# Fitting a nanobody to an MbtH protein

A loop tryptophan, flanked by a proline and a second tryptophan, marked one side of this binding site. It belonged to a Streptomyces MbtH family protein, a small accessory to nonribosomal peptide synthetases. Every structure and outcome here was computed, with predictions standing in for assays.

Target sequence: MSEQTTEARYVVVINDEEQYSVWAAGRAVPAGWHTTGHEGTREECLEHIGRVWTDMRPRSLRQAMGDA

Starting nanobody: EVQLVESGGGLVQAGGSLRLSCVASGIDYGLLTMAWYRQPPGNERDWVATIIGKKTQYADSVKGRFTVSRDNAKNTLYLQMNSLEPEDTATYYCWDILNDIWGQGTLVTVSS

The two are predicted to dock like this:
């Protein structure tokens, strides 16, 4: 058993449609996505997304519906 | 290479139900941020629903009738469609938003 438990690190990423996902820390972020600065375990990132992503409609749809 | 394959479409009478499946292949990760879209004949693709983890949201036009679920062990995303209406006629696509991968679609036709 390692004295140091190393859990995989993830970052919360966002795209231009204001949609969120989780990405492995240290890997280049996919084209069209940007880090949000939030980092943690997979579960911590999912919990964060659950709190902050309150309208999951793509931004383009929100704009088309006049909610901009 | 990553591929998404939708299935489960078909002809159904109004008021009926169908369950669509979206099976991912070539992916070593669970289906985390996924969406369902539909393209009615002659129209643009419309957003239907998005799921991440346990969180889902639906377009107002399908809320209360459609349910998204997933089975990460099978790399499969589901769309349960109840109380179908002719306006639900469309080709349904699943989308892996992070990887920008779309399936080829499955046609749902709802007859009156």
């Amino acid at each position: 058993m390692s004295e140091q438990t190393t859990e995989a690190r993830y970052v919360v990423v966002i795209n231009d449609e204001e949609q969120y996902s989780v990405w492995a820390a240290g890997r280049a972020v996919p084209a069209g996505w940007h880090t949000t600065g939030h980092e943690g375990t997979r579960e911590e990132c999912l919990e964060h997304i659950g709190r902050v992503w309150t309208d999951m409609r793509p931004r383009s749809l929100r704009q088309a519906m006049g909610d901009a | 290479e990553v591929q998404l394959v939708e299935s489960g479409g078909g002809l159904v009478q109004a008021g009926g139900s169908l369950r669509l499946s979206c099976v991912a292949s070539g992916i070593d990760y669970g289906l985390l941020t996924m969406a369902w879209y539909r393209q009615p004949p002659g129209n643009e693709r419309d957003w239907v629903a998005t799921i991440i983890g346990k969180k889902t949201q639906y377009a107002d036009s399908v809320k209360g009738r459609f349910t998204v679920s997933r089975d990460n062990a099978k790399n499969t995303l589901y769309l349960q469609m109840n109380s179908l209406e002719p306006e639900d006629t469309a080709t349904y696509y699943c989308w892996d938003i992070l990887n920008d991968i779309w399936g080829q679609g499955t046609l749902v036709t709802v007859s009156s």

That tryptophan, target W33, lay against the nanobody's CDR3 loop. CDR1 met the target strand carrying Y20 and S21, while CDR2 covered target L46, I49, W53 and M56. Numbering runs sequentially along each chain, without an antibody scheme. Each design was made from, and compared with, the best so far: the incumbent.

## The edge of CDR1 and the CDR2 patch

D28E lengthened a CDR1 residue that had no stable contact with the target. In its presence, predicted binding appeared unaffected. The glutamate found no partner either, and the starting nanobody remained the incumbent.

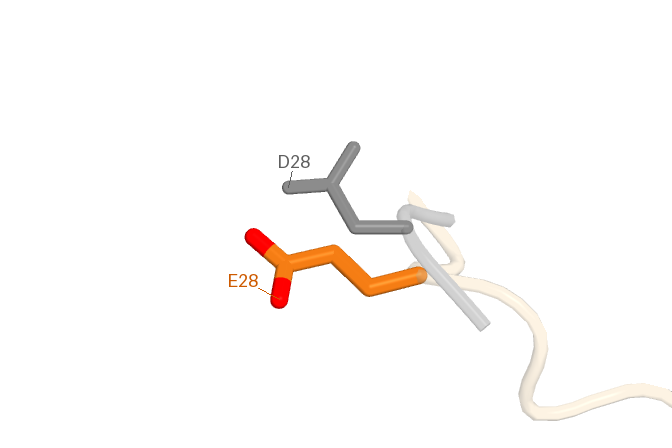
D28E, with the old side chain gray and the new one orange; target residues, blue in other close-ups, are too distant to be drawn. Throughout, dashed lines are the polar contacts of just the one model drawn; some don't hold up in repeat predictions, and the text doesn't count them.

T50S removed a methyl group from a CDR2 threonine resting on target M56. It was expected to leave the complex about as strong. Serine still reached M56, suggesting the methyl was dispensable. Binder D28 gained a salt bridge to target R42, without evident benefit.

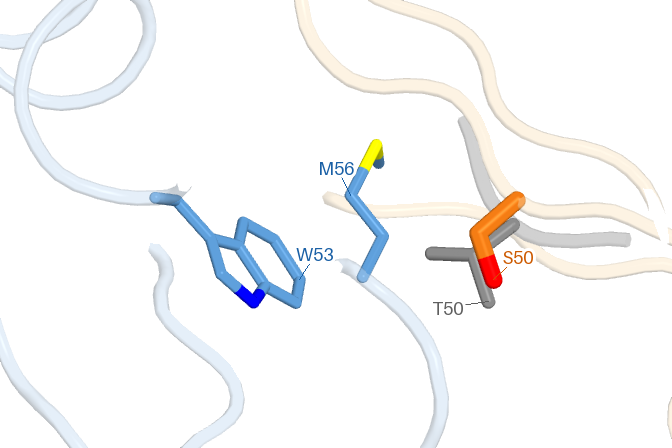
T50S beside target W53 and M56.

I52V, G53A and I97V came together. Binder I52 had covered target L46, I49 and W53, G53 had grazed L46, and I97 had met target Q19 and W33. The mutant was predicted to bind much as the incumbent did. V52 lost L46 while A53 settled against it, perhaps compensating, and V97 kept both partners.

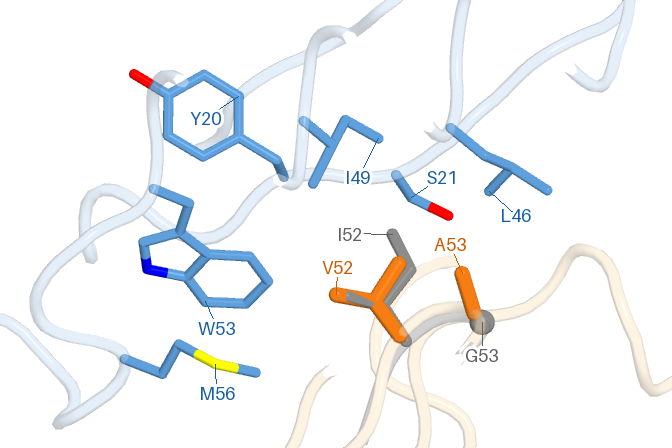
I52V and G53A near target L46, I49 and W53.

I51M changed a CDR2 residue that only brushed target M56. Its computed effect on binding: a probable wash. Methionine made the same glancing contact, so its flexibility apparently bought nothing.

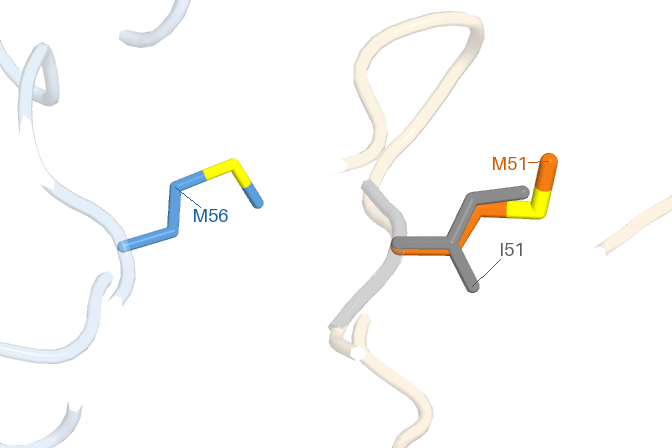
I51M beside target M56.

T50R and I52F enlarged the residue on target M56 and the one spanning target L46, I49 and W53. The predicted consequence was greatly weakened binding. The nanobody could not be placed reliably, leaving no contacts to interpret. A long charged side chain and a rigid ring may have crowded this hydrophobic patch, though neither was tried alone.

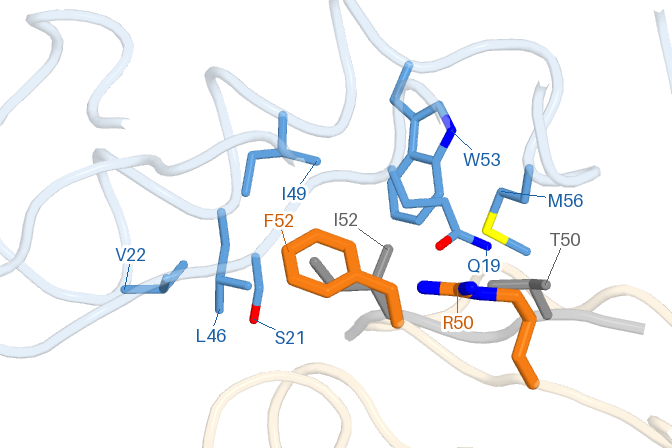
T50R and I52F with target L46, I49, W53 and M56.

## CDR3 and the paired tryptophans

K55Y replaced a lysine lying on target M56. L98N replaced a CDR3 leucine that touched target S21, W23, P30 and W33 and hydrogen-bonded to W33 through its backbone. With both present, modelled binding appeared unaffected. Y55 shifted to target G50, and N98 traded the leucine's contacts for a hydrogen bond to S21. Perhaps leucine contributed less than its many neighbours implied.

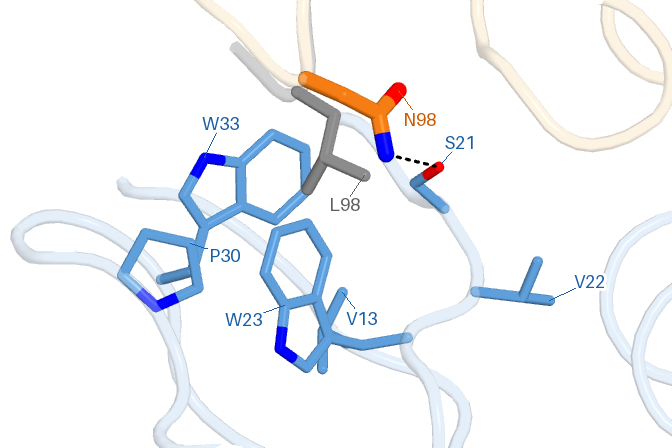
L98N among target S21, W23, P30 and W33.

T33S and L98A trimmed that same leucine and a CDR1 threonine, which had touched target W53 and hydrogen-bonded to target S21 and the Y20 backbone. The pair was expected to leave the complex's strength about unchanged. Yet S33 held no lasting contact, and A98 only skimmed target S21 and W23. The contacts did not explain this tolerance.

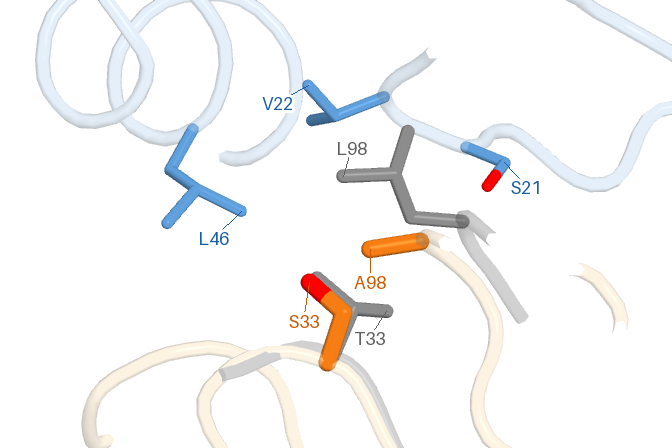
T33S and L98A near target S21, V22 and L46, with the old binder laid onto the new pose.

T50V swapped a hydroxyl for a methyl beside target M56, while L98P replaced the leucine against target W23 and W33. This mutant was predicted to bind far more avidly, and it became the incumbent.

V50 stayed on M56, and P98 sat against target S21, W23 and W33. Binder L32 and N99 both gained contact with W23, although T33 lost its side-chain hydrogen bond to S21. Proline restricts the backbone and stacks well on aromatic rings, so it may have settled CDR3 against the tryptophans. Valine plausibly suited the nonpolar methionine, but this design could not separate the two effects.

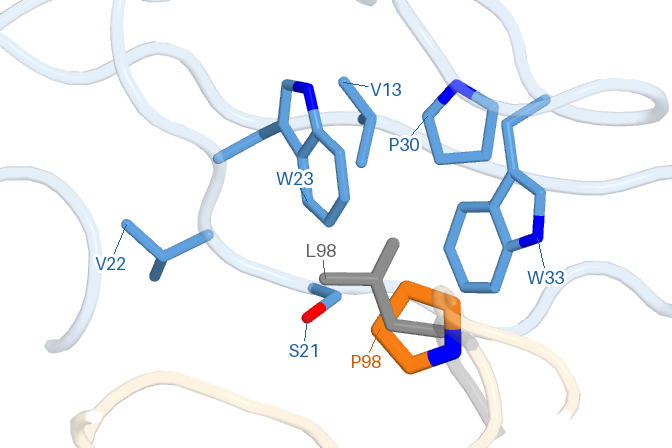
L98P among target S21, W23, P30 and W33.

## Around the rim and along the strand

D28E returned in a new setting, since the incumbent's D28 formed a salt bridge with target R42. The predicted effect: a probable wash. Glutamate lost the bridge, which suggested that this charge pair was worth little, as is common where water competes.

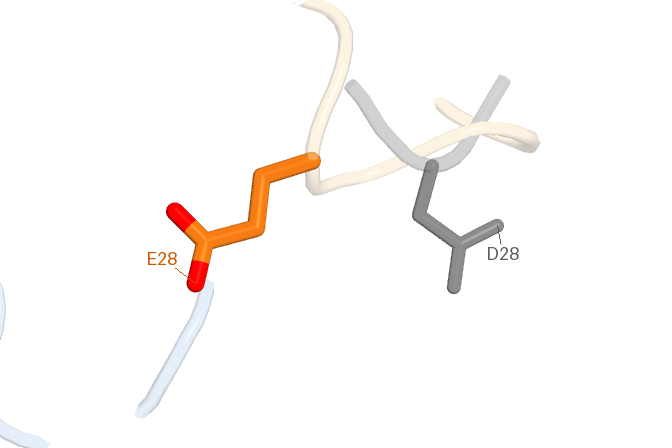
D28E, with the old binder laid onto the new pose and no target residue near enough to draw.

K55T shortened a lysine that now lay along target G50, W53 and M56 and hydrogen-bonded to the W53 backbone. The computed consequence was weakened binding. Threonine kept only M56, probably because it lacked the reach to span the patch.

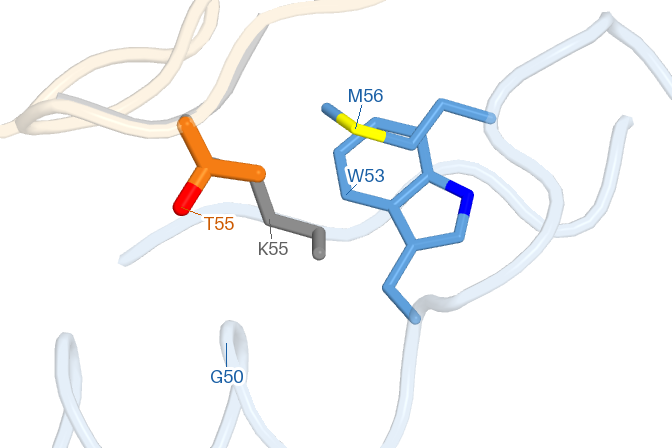
K55T with target G50, W53 and M56.

T33L, K55M and I97W altered that lysine, the threonine bonded to the target's Y20 and S21, and the isoleucine on target Q19 and W33. In their presence, predicted binding appeared sharply diminished, and no dependable pose emerged. Extra bulk against the strand or lost hydrogen bonds could have been responsible, but no single mutation could be blamed.

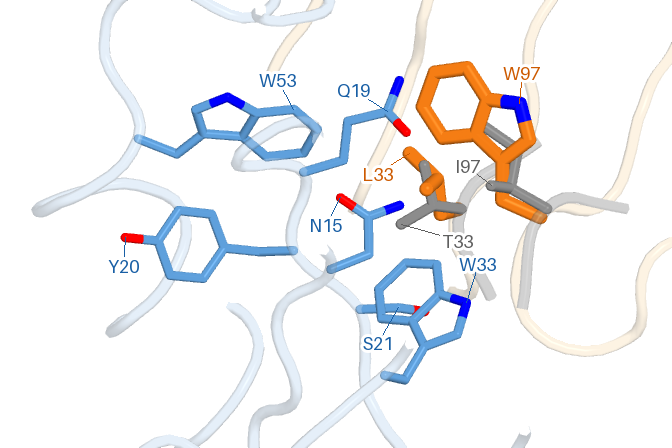
T33L and I97W with target Q19, Y20, S21, W33 and W53.

K54R changed a residue with no regular partner, I97V trimmed the contact with target Q19 and W33, and P98L replaced the proline on target S21, W23 and W33. Together they were expected to weaken the complex. R54 stayed free, V97 kept its partners and L98 recovered its original contacts, but binder L32 and N99 let go of target W23. This hinted that proline helped position the residues around it.

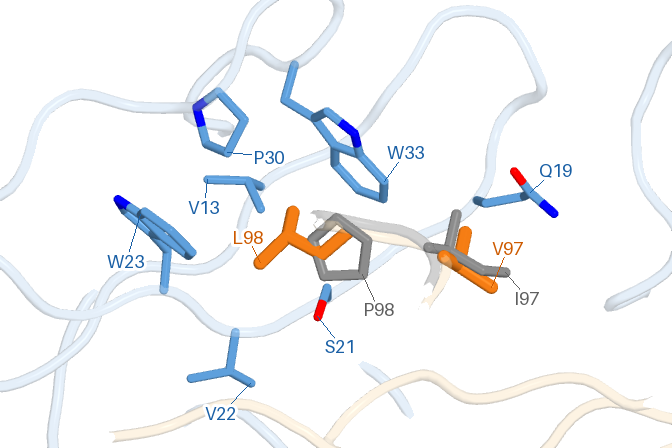
I97V and P98L with target Q19, S21, W23, P30 and W33.

D28E, L32Y and I97T changed the aspartate paired with target R42, the leucine on target W23, and the isoleucine on target Q19 and W33. The mutant was predicted to bind more avidly, and all three mutations passed into the new incumbent.

E28 had no stable partner, Y32 lay on target V22, and T97 hydrogen-bonded to target S21 while still touching W33. Binder Y37 gained a hydrogen bond to target Q19, and binder W95 reached Q19 and W33. A smaller, polar residue at 97 may have let these neighbours approach, although its share of the gain was not isolated.

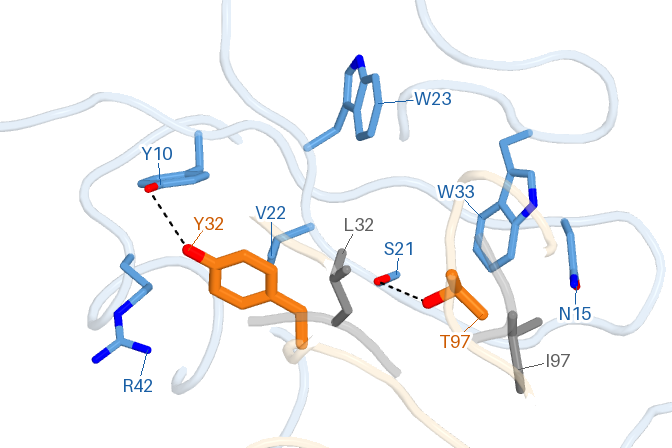
L32Y and I97T with target S21, V22, W23 and W33.

## The tryptophan pocket and the methionine loop

T97D put a negative charge where threonine had met target S21 and W33. The predicted effect on binding: a probable impairment, and a large one. Aspartate still touched W33 but made no bond to S21, and binder P98 and D100 lost their hydrogen bonds to W33. A carboxylate is costly to bury and cannot donate a hydrogen bond as a hydroxyl can, which likely made it a poor fit.

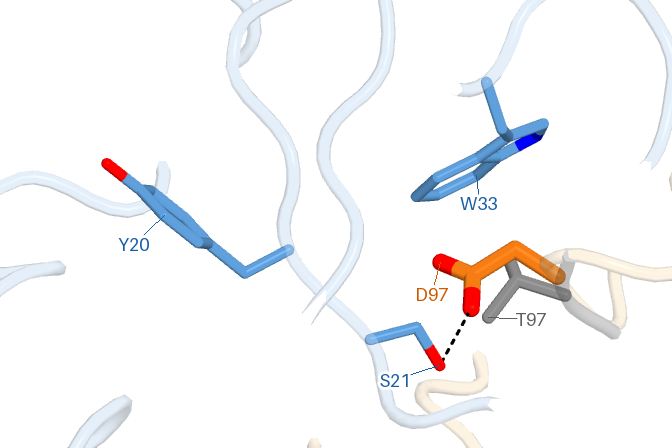
T97D beside target Y20, S21 and W33.

P98L, now alone, replaced a proline that touched target V13, W23, P30 and W33 and made a backbone hydrogen bond to W33. The modelled consequence was much weaker binding. Leucine contacted target S21, W23, P30 and W33 but lacked that bond, and binder Y37 and W95 lost target Q19. Proline itself therefore mattered in this incumbent, probably by shaping the loop.

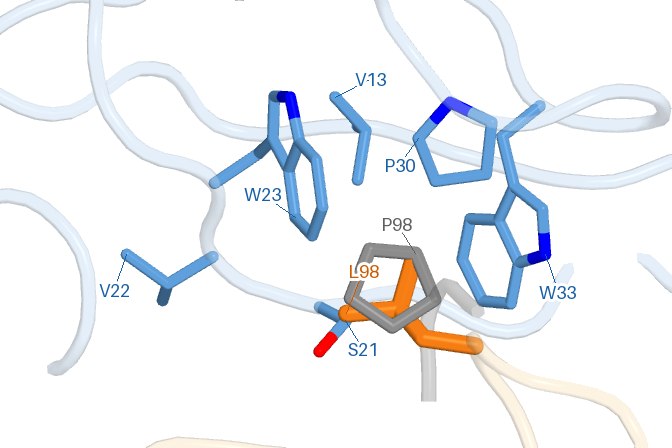
P98L among target V13, S21, W23, P30 and W33.

Q57V removed a CDR2 amide that hydrogen-bonded to target D55 and the M56 backbone while resting on M56. In its presence, predicted binding appeared greatly diminished. Valine kept the nonpolar contact but could make neither bond, the likeliest cause of the loss. Other contacts shifted too, with binder T33 leaving target W53 and binder W47 leaving target P58.

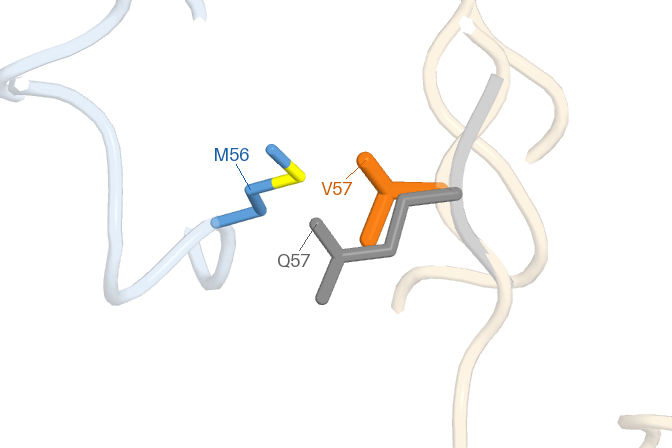
Q57V beside target M56, with the old binder laid onto the new pose.

## CDR1 against the sheet

Y32L, T33D and I52L changed the tyrosine on target V22, the threonine bonded to the target's Y20 backbone, and the isoleucine on target L46, I49 and W53. They were expected to weaken the complex severely. No trustworthy arrangement of the two proteins resulted. A buried charge at 33 was one plausible cause, but either leucine could have contributed.

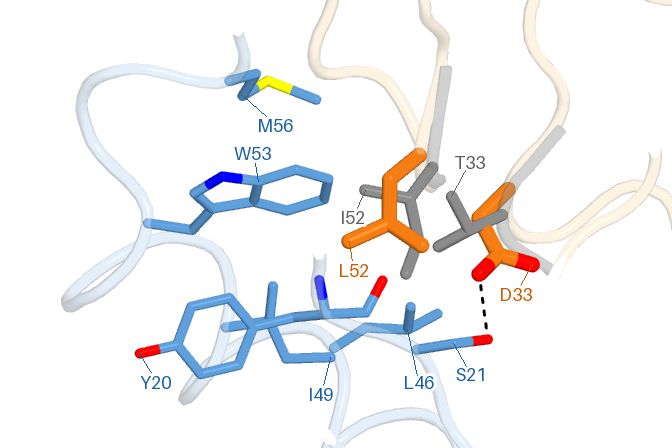
T33D and I52L with target Y20, S21, L46, I49 and W53.

Y32H, G53Q and P98F replaced the tyrosine on target V22, a glycine without a lasting contact, and the proline against the target's tryptophans. This mutant was predicted to bind far less avidly. H32 only grazed target S21, Q53 reached target L46, and F98 kept all the proline's partners. However, binder Y37, Q57 and W95 lost links to target Q19, D55 and W33, respectively, so the added bulk may have unsettled the wider interface.

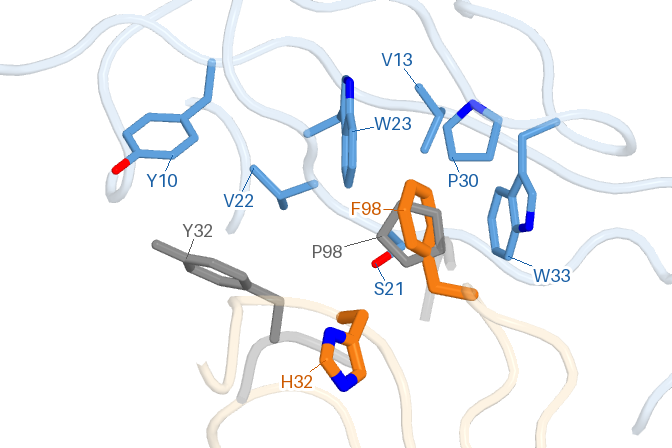
Y32H and P98F with target S21, V22, W23, P30 and W33.

Y32F removed only the hydroxyl from the ring on target V22. Its predicted effect on binding: a probable improvement, which made it the incumbent. Phenylalanine kept V22 and added target Y10 and R42, while binder Y29 gained target R27 and P98 regained target S21. Without a hydroxyl to accommodate, the ring probably nestled closer to the sheet.

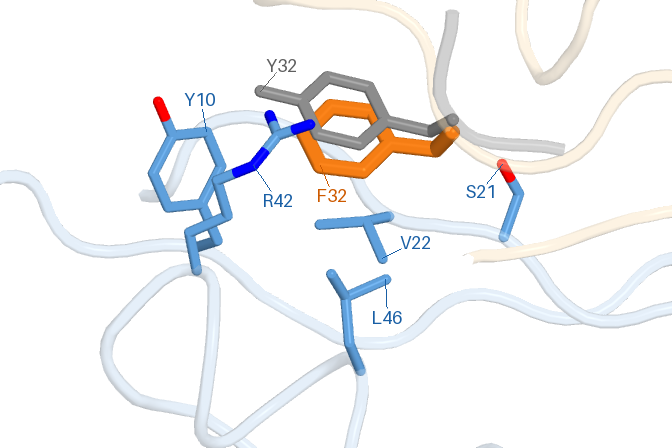
Y32F with target Y10, V22 and R42.

## What this target wants from a binder

The Y32F design was the best overall, carrying D28E, Y32F, T50V, I97T and L98P. It was predicted to bind far better than the starting nanobody, with a confidently modelled interface.

Final sequence: EVQLVESGGGLVQAGGSLRLSCVASGIEYGLFTMAWYRQPPGNERDWVAVIIGKKTQYADSVKGRFTVSRDNAKNTLYLQMNSLEPEDTATYYCWDTPNDIWGQGTLVTVSS

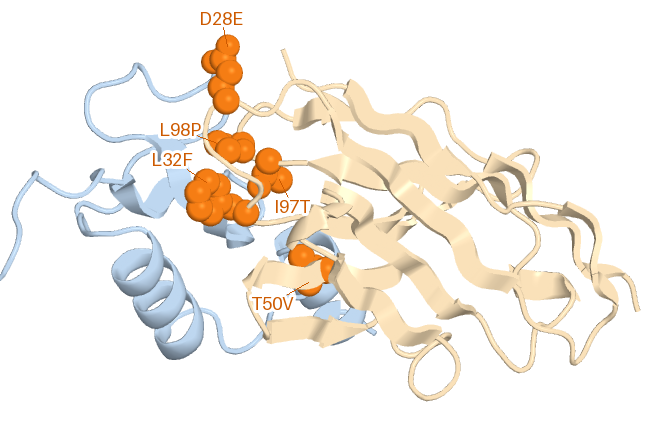
The whole final complex, with the target pale blue, the binder pale orange and side chains that differ from the start as orange spheres.

In CDR3, the predictions favored proline at 98 against target W23 and W33, alongside a small, uncharged threonine at 97 bonded to target S21. Binder Y37 and W95 extended this patch to target Q19. In CDR1, they favored a nonpolar aromatic ring at 32 over target Y10 and V22. Threonine at 33 bonded to the target's Y20 backbone, although an early design tolerated serine.

In CDR2, the favored arrangement was compact and hydrophobic at 50 and 52, facing target M56, L46, I49 and W53. It included a long side chain at 55 and a hydrogen-bonding glutamine at 57, while framework W47 covered target R57, P58 and L61. Conservative changes at binder positions 28 and 51 mattered little.

The clearest things to avoid, each tried alone, were aspartate at 97, valine at 57, threonine at 55 and a return to leucine at 98. Designs with large residues at both 50 and 52, or with leucine or aspartate at 33, also fared badly in the predictions, though those warnings came only from combined mutations.